Side-chain recognition between a nanobody and a DUF2218 domain-containing protein

The target is a DUF2218 domain-containing protein from Actinomycetes, and the binder is a nanobody (VHH).

Target sequence: MIESVATVTTDRPERYLKQLVSHLGREVDAEQSEDGHSGALIFSSGNCALSAEPGMLRLTARAQDDERLAAVETVVARHLVRFGEKDALVVVWSAAMEV

Starting design: QVQLQESGGGLVQPGGSLRLSCAASGFPVYGWFLSWVRQAPGEGREWVSSIDWDDGGTYYADSVKGRFTIARDNVKNTLYLLMDSLKSDDTAVYYCARSLHPKYDFHSWGQGTQVTVSS

Co-folded model of the target and the binder:
Amino acid sequence: MIESVATVTTDRPERYLKQLVSHLGREVDAEQSEDGHSGALIFSSGNCALSAEPGMLRLTARAQDDERLAAVETVVARHLVRFGEKDALVVVWSAAMEV
Amino acid sequence: QVQLQESGGGLVQPGGSLRLSCAASGFPVYGWFLSWVRQAPGEGREWVSSIDWDDGGTYYADSVKGRFTIARDNVKNTLYLLMDSLKSDDTAVYYCARSLHPKYDFHSWGQGTQVTVSS
Repeated sequence: MIESVATVTTDRPERYLKQLVSHLGREVDAEQSEDGHSGALIFSSGNCALSAEPGMLRLTARAQDDERLAAVETVVARHLVRFGEKDALVVVWSAAMEV
Repeated sequence: QVQLQESGGGLVQPGGSLRLSCAASGFPVYGWFLSWVRQAPGEGREWVSSIDWDDGGTYYADSVKGRFTIARDNVKNTLYLLMDSLKSDDTAVYYCARSLHPKYDFHSWGQGTQVTVSS
């Protein structure tokens, strides 16, 4: 199992978390906590944990190998960037690490 | 509601050509791939080709590179697979599918169209 992390700077992390869960949740298993500060997206390629923290949305992608990890990263990032186009959101993933 | 409907399958001789169509409706097309996936009798599903619906980037399995061409028509919301130089090994039911990635995360499927390559 390997993981990578992206910290996305935003004043509206709960809003983008909800938007990711709501939109992708039509197609994949998705979870959101009652307080709206945490969530998860479950893909066949892996998963992505979502954490709305002060001033940022933390994305933690996990998968079995590099190819699958990149698939999770790409899906989550391309949707978030489109949702946050007006806010010029930037998603940068850390190097993959064994966990 | 995503709906995918394949057509264009049939019986063809080895070396022949065939064009499959998939009418796609009921979804926003951002962030998705449309794919062809095939299944021969008694076998699992095998990915054939995908196209990124946003930018038109194309992807092919090694087994079909140079023989098959995936294409789209954004006006008609239709996916095509142009199959040339068909071999008996290409005999399968061909499915149109929507995915989040070229090779992973398939979510919506058509009912399939039969392609038979036989002399």

Residues are numbered sequentially along each chain, without an antibody numbering scheme. All structures and binding effects described here are computed estimates that await experimental confirmation.

The starting design meets the target with all three binding loops. In CDR1, Tyr30 lies against target Arg82 and hydrogen-bonds to the backbone of target Arg78, while Trp32 rests on target Glu27. In CDR2, Asp52 and Asp54 form salt bridges with target Arg78. CDR3 reaches across several parts of the target: binder Arg98 and His107 meet target Glu27, binder Leu100 and His101 cover target Phe43, Ala71 and Val75, and binder Lys103, Tyr104 and Asp105 run from target Glu67 and Arg68 to the target loop carrying Ser44 and Ser45. This design is the first baseline, and each variant is made from, and compared with, the best design so far.

1. Bearing the K103L change in CDR3, the binder is predicted to bind less strongly. Binder Lys103 forms a salt bridge with Glu67 on a target helix, which leucine cannot do. Losing that charge pair is a likely cause, although the variant cannot be placed on the target with confidence. Lysine stays.

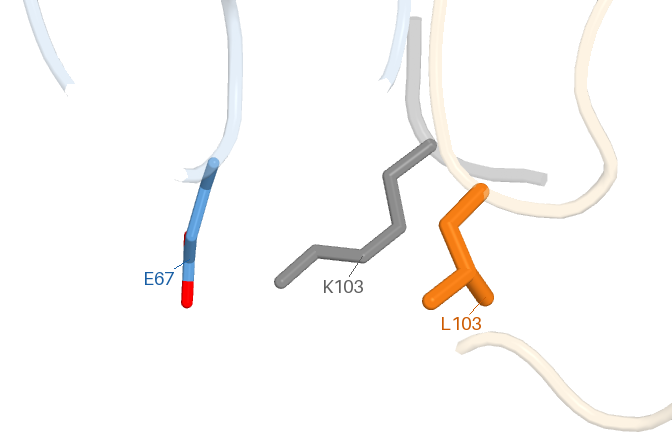
K103L beside target Glu67, with the old side chain in gray, the new one in orange and the target in blue. Here and below, any dashes link polar atoms that lie close in one sampled model; the text follows the consensus of the predictions, so the two can differ.

2. With H101I in CDR3, the modelled binder holds the target less well. Binder His101 rests against target Ala71, whereas the isoleucine variant has no reliable pose. A branched side chain may fit this helix surface less easily than a flat, polar ring. The baseline is unchanged.

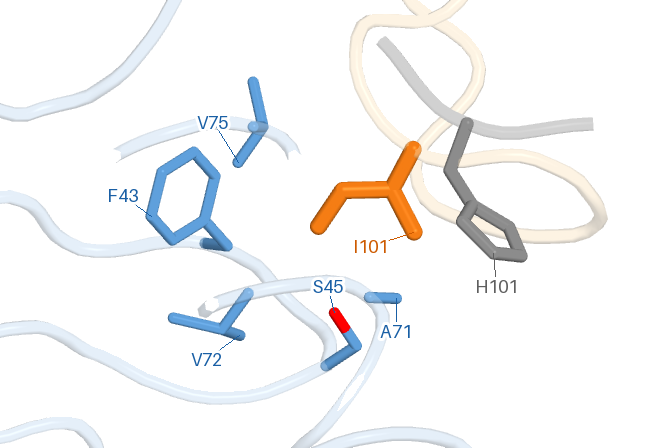
H101I with target Phe43, Ser45, Ala71, Val72 and Val75.

3. The predicted affinity of the P102F variant comes out ahead of the baseline. Neither proline nor phenylalanine keeps a steady contact with the target at this CDR3 position, so contacts do not explain the gain. Removing proline's backbone constraint may help the neighbouring residues settle. P102F is carried forward.

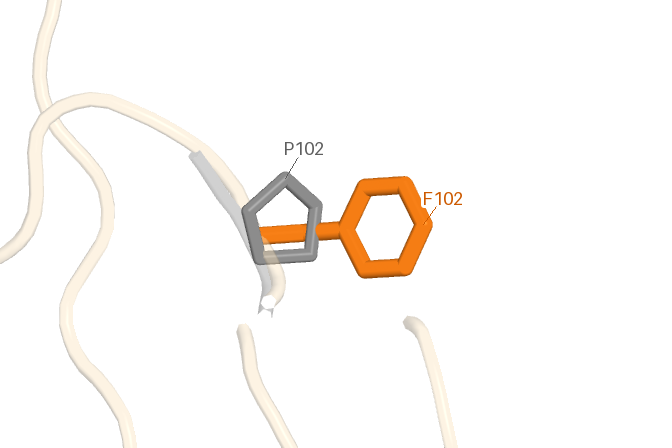
P102F, with no target residue near enough to be drawn.

4. D105H is expected to weaken the complex greatly. Binder Asp105, in CDR3, hydrogen-bonds to both the side chains and the backbone of target Ser44 and Ser45. Its compact carboxylate suits this cluster of donors, and a histidine ring probably cannot reproduce the arrangement. The variant's placement is uncertain, and aspartate is retained.

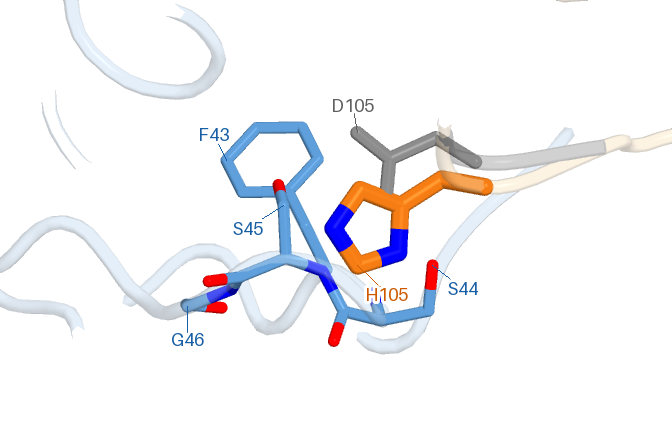
D105H laid onto the earlier design's pose, with target Phe43, Ser44, Ser45 and Gly46.

5. As a result of W32F in CDR1, predicted affinity is gained. Binder Trp32 leans on target Glu27, while the smaller Phe32 has no persistent target contact in this model. The contacts leave the gain unexplained, though a smaller ring may be easier to accommodate. W32F joins the baseline.

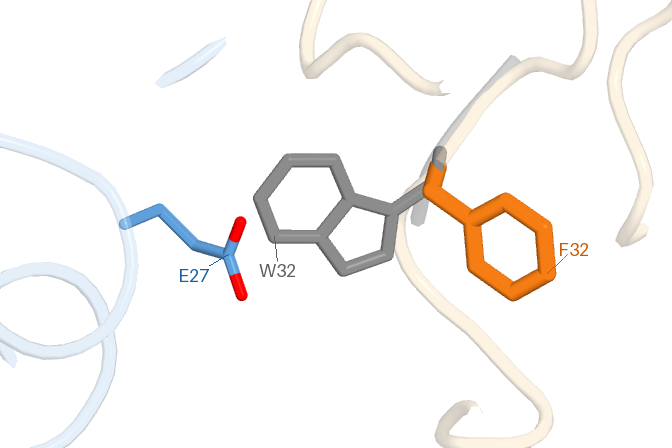
W32F beside target Glu27.

6. Bearing H107V in CDR3, the binder is predicted to bind far more strongly. Binder His107 touches target Glu27 and hydrogen-bonds to its backbone; valine keeps only the packing. Elsewhere, binder Lys103 gains packing against target Glu67, and the backbone of binder Asp105 loses a hydrogen bond to target Ser44. A compact nonpolar group may fit well enough to outweigh the lost bonds. The baseline now carries P102F, W32F and H107V.

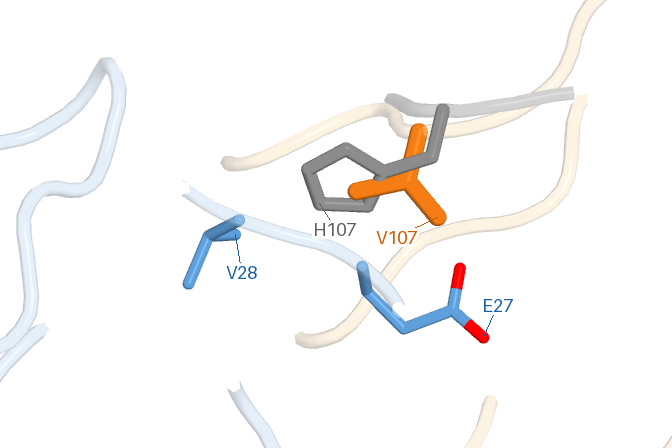
H107V with target Glu27 and Val28.

7. With Y104R in CDR3, computed binding is much worse. Binder Tyr104 spreads over target Ser45, Glu67, Arg68 and Ala71 and hydrogen-bonds to Glu67. Arginine makes a salt bridge with Glu67, but leaves Ser45 and Ala71 and brings its positive charge close to Arg68. Binder Phe32, which touches target Glu27 in the current baseline, loses packing, as do binder Lys103 and Asp105. Repulsion and poorer coverage probably outweigh the new bridge, and tyrosine stays.

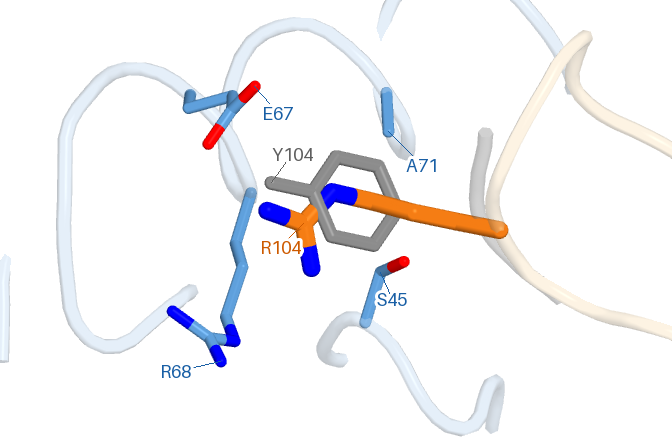
Y104R among target Ser45, Glu67, Arg68 and Ala71.

8. The computed affinity of the H101M variant falls far behind the baseline. Methionine keeps the histidine's contact with target Ala71 and adds target Thr74, so lost contacts cannot account for the result. Together with H101I, this suggests that the site prefers histidine's shape or polarity to a simple hydrophobic chain. Histidine is kept.

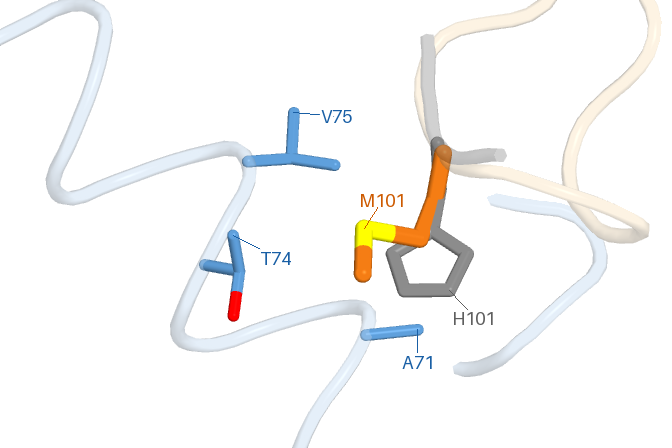
H101M with target Ala71, Thr74 and Val75.

9. F32K is expected to weaken the complex. Both side chains reach from CDR1 to target Glu27, but lysine forms no salt bridge with it. The change apparently trades a ring's packing surface for a charge that earns nothing in return. Phenylalanine remains in the baseline.

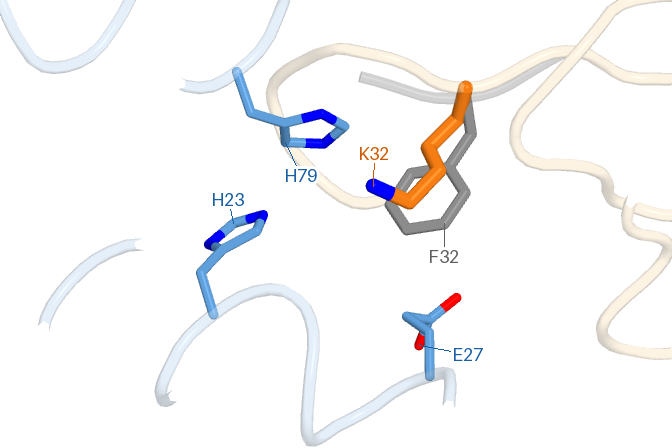
F32K with target His23, Glu27 and His79.

10. As a result of D54Q in CDR2, predicted affinity is essentially neither gained nor lost. In the baseline, binder Asp54 forms salt bridges with target Arg78 and Arg82; glutamine simply lies against Arg78. The backbone of binder Gly31 gains a hydrogen bond to that arginine, while binder Lys103 loses packing with target Glu67. The new contacts may offset the lost ones, or the bridges may be worth little. The change is not adopted.

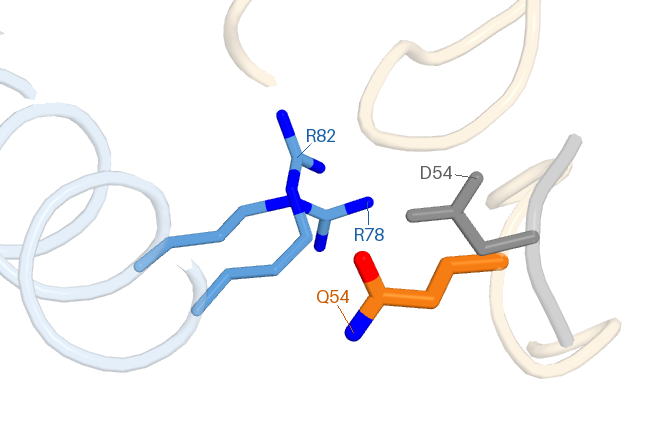
D54Q beside target Arg78 and Arg82.

11. Bearing Y104V, the binder is predicted to bind far less strongly. Valine only grazes target Ser45 and Ala71 and lacks tyrosine's contacts with target Glu67 and Arg68. Binder His101 picks up target Thr74 and Val75, but binder Asp54 loses its bridge to target Arg78, and binder Lys103 and Asp105 lose packing. Valine seems too short to span this patch, and the baseline stands.

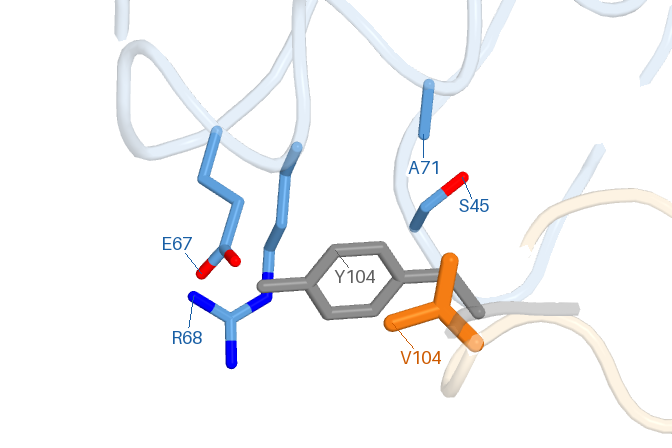
Y104V among target Ser45, Glu67, Arg68 and Ala71.

12. With D105G in place, modelled binding is much poorer. Glycine removes the side chain that rests on target Phe43 and hydrogen-bonds to target Ser44 and Ser45, and no dependable pose emerges. Since a larger side chain and an absent one both fare badly, the carboxylate's bonds probably matter in themselves. Aspartate stays.

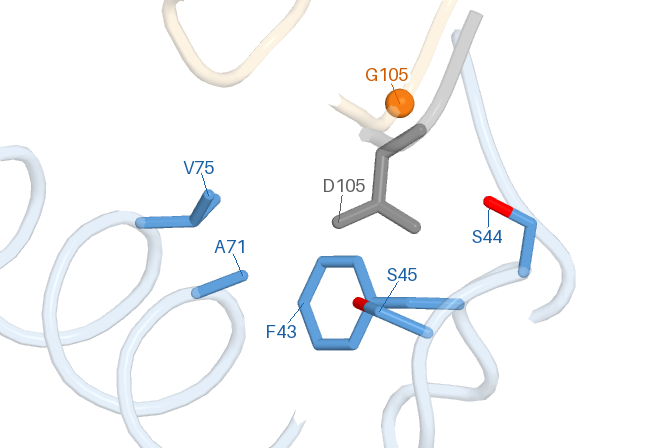
D105G with target Phe43, Ser44, Ser45, Ala71 and Val75.

13. The predicted affinity of the L100W variant comes out far behind the baseline. Binder Leu100, in CDR3, sits against the hydrophobic target residues Phe43 and Val75. Tryptophan keeps Val75 but exchanges Phe43 for target Leu24 and His79. Binder Phe32 and Lys103 lose packing, although binder Asp105 regains its backbone bond to target Ser44. The indole is probably too bulky to sit where leucine does, and leucine is retained.

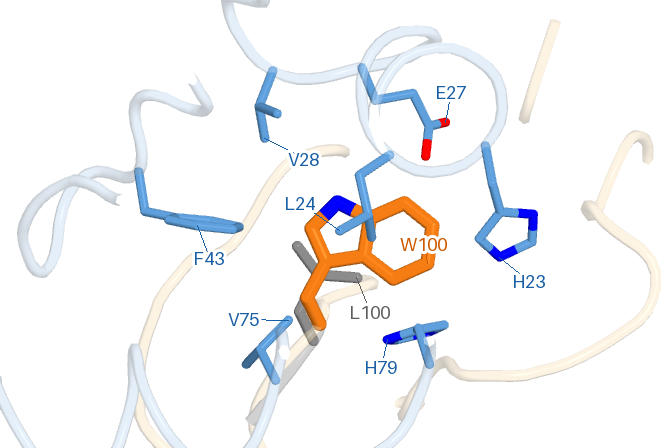
L100W with target His23, Leu24, Glu27, Val28, Phe43, Val75 and His79.

14. D52W in CDR2 is expected to leave the strength of the complex about the same. Tryptophan replaces a salt bridge to target Arg78 with packing, and the backbone of binder Leu100 gains a hydrogen bond to that arginine. Binder Asp54 loses its salt bridges, and binder Tyr30 parts from target Arg82. An aromatic face against arginine may compensate for these losses. The baseline keeps aspartate.

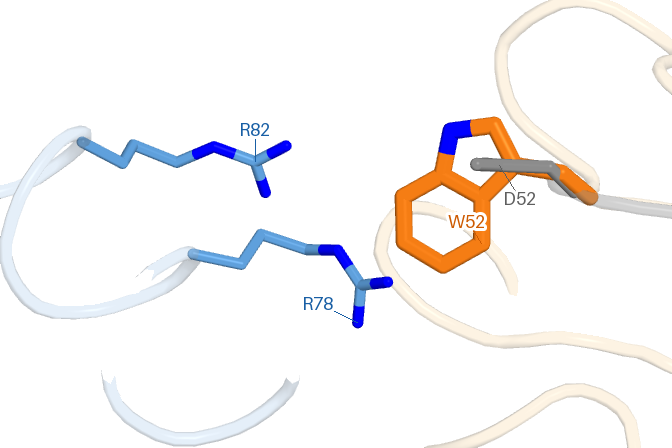
D52W beside target Arg78 and Arg82.

15. As a result of D54R, a great deal of predicted affinity is lost. The salt bridges to target Arg78 and Arg82 give way to a positive charge close to Arg78. The binder shifts, and its Val107 loses contact with target Glu27. Because neutral glutamine is tolerated here, repulsion is a likelier cause than the missing bridges. The change is discarded.

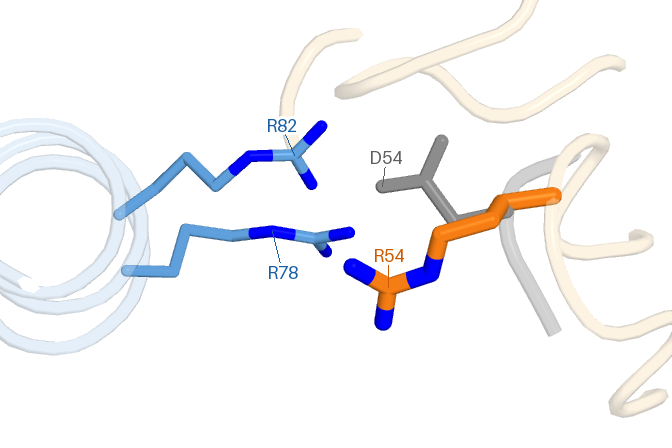
D54R beside target Arg78 and Arg82.

16. Bearing F102P, which restores the starting residue, the binder is predicted to bind less strongly. Again neither residue has a lasting target contact, but the adjacent binder Lys103 loses its packing against target Glu67. This is consistent with an indirect effect of proline on the shape of CDR3. Phenylalanine stays.

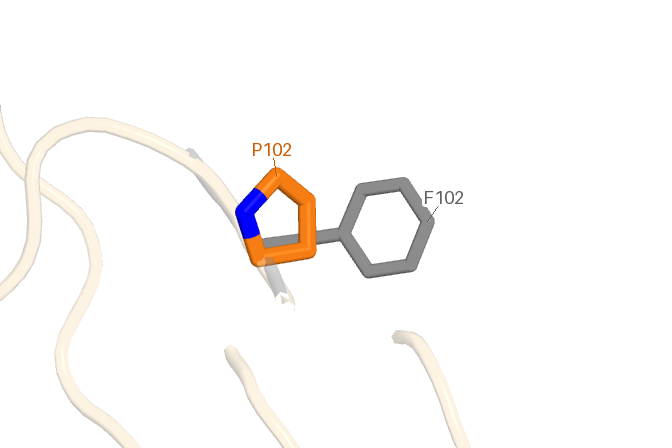
F102P, with no target residue close enough to appear.

17. With Y104F in place, computed binding is about the same. Phenylalanine covers target Ser45, Glu67, Arg68 and Ala71 as tyrosine does, without the hydrogen bond to Glu67, and binder Tyr30 loses contact with target Arg82. Set beside the arginine and valine variants, this suggests that the ring matters much more than the hydroxyl. The baseline keeps tyrosine.

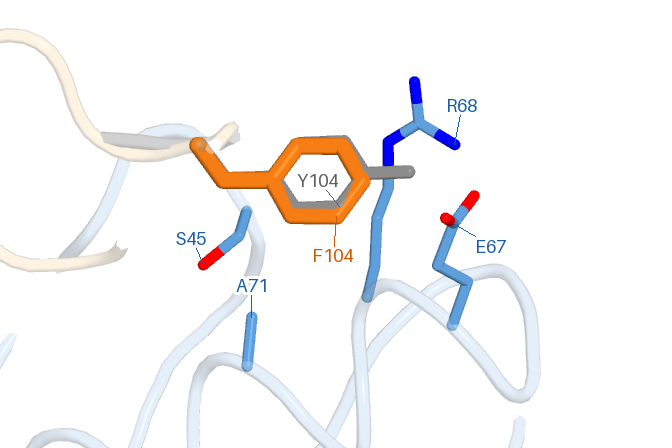
Y104F among target Ser45, Glu67, Arg68 and Ala71.

18. The predicted affinity of the V107K variant trails the baseline by a wide margin. Lysine touches target Glu27, as valine does, but forms no salt bridge. Binder Asp105 regains its backbone bond to target Ser44, and binder Lys103 loses packing with target Glu67. Valine outperforms both histidine and lysine, suggesting that the site suits a small nonpolar group. Valine is kept.

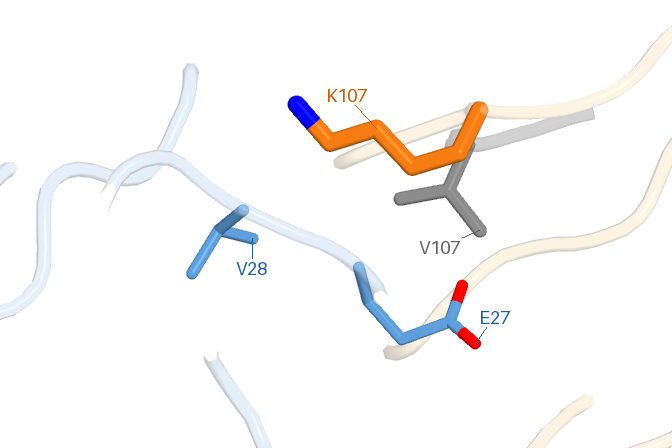
V107K with target Glu27 and Val28.

The best design overall is design 6, which carries W32F, P102F and H107V. It is predicted to bind far better than the starting design, and its interface is modelled with confidence.

Final design: QVQLQESGGGLVQPGGSLRLSCAASGFPVYGFFLSWVRQAPGEGREWVSSIDWDDGGTYYADSVKGRFTIARDNVKNTLYLLMDSLKSDDTAVYYCARSLHFKYDFVSWGQGTQVTVSS

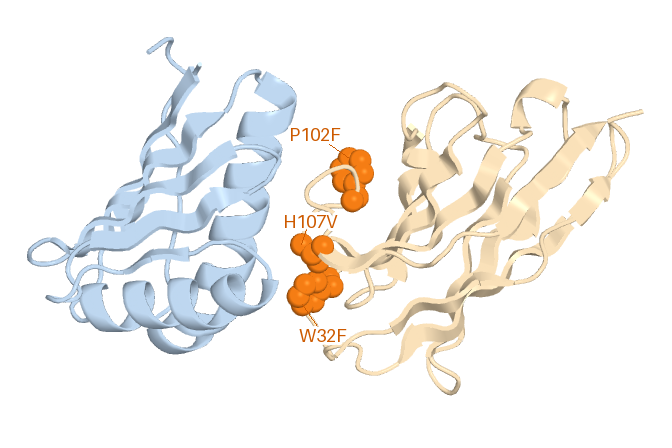
The whole final complex, with the target in pale blue, the binder in pale orange and the side chains changed by W32F, P102F and H107V as orange spheres.

The predictions favor an interface carried by CDR3. Binder position 105 calls for aspartate to engage target Ser44 and Ser45, and position 104 for a tyrosine or phenylalanine ring across target Ser45, Glu67, Arg68 and Ala71. Binder Leu100 suits target Phe43 and Val75, binder His101 suits target Ala71, and binder Lys103 pairs with target Glu67. At binder position 102, phenylalanine is preferred to proline despite making no steady target contact.

Around target Glu27, where binder Arg98 already supplies a salt bridge, the predictions favor nonpolar side chains of modest size: valine at binder position 107 and phenylalanine at 32. Facing target Arg78 and Arg82, CDR2 is more tolerant, accepting either tryptophan at 52 or glutamine at 54 in place of aspartate.

The predictions argue against positive charge near the target's arginines, at binder positions 54 and 104, and against lysine at 32 or 107 even with a target glutamate close by. They also disfavor tryptophan's bulk at 100, hydrophobic chains at 101 and 103, a short side chain at 104 and loss of the carboxylate at 105. On this surface, the fit of each side chain appears to matter more than simply adding contacts.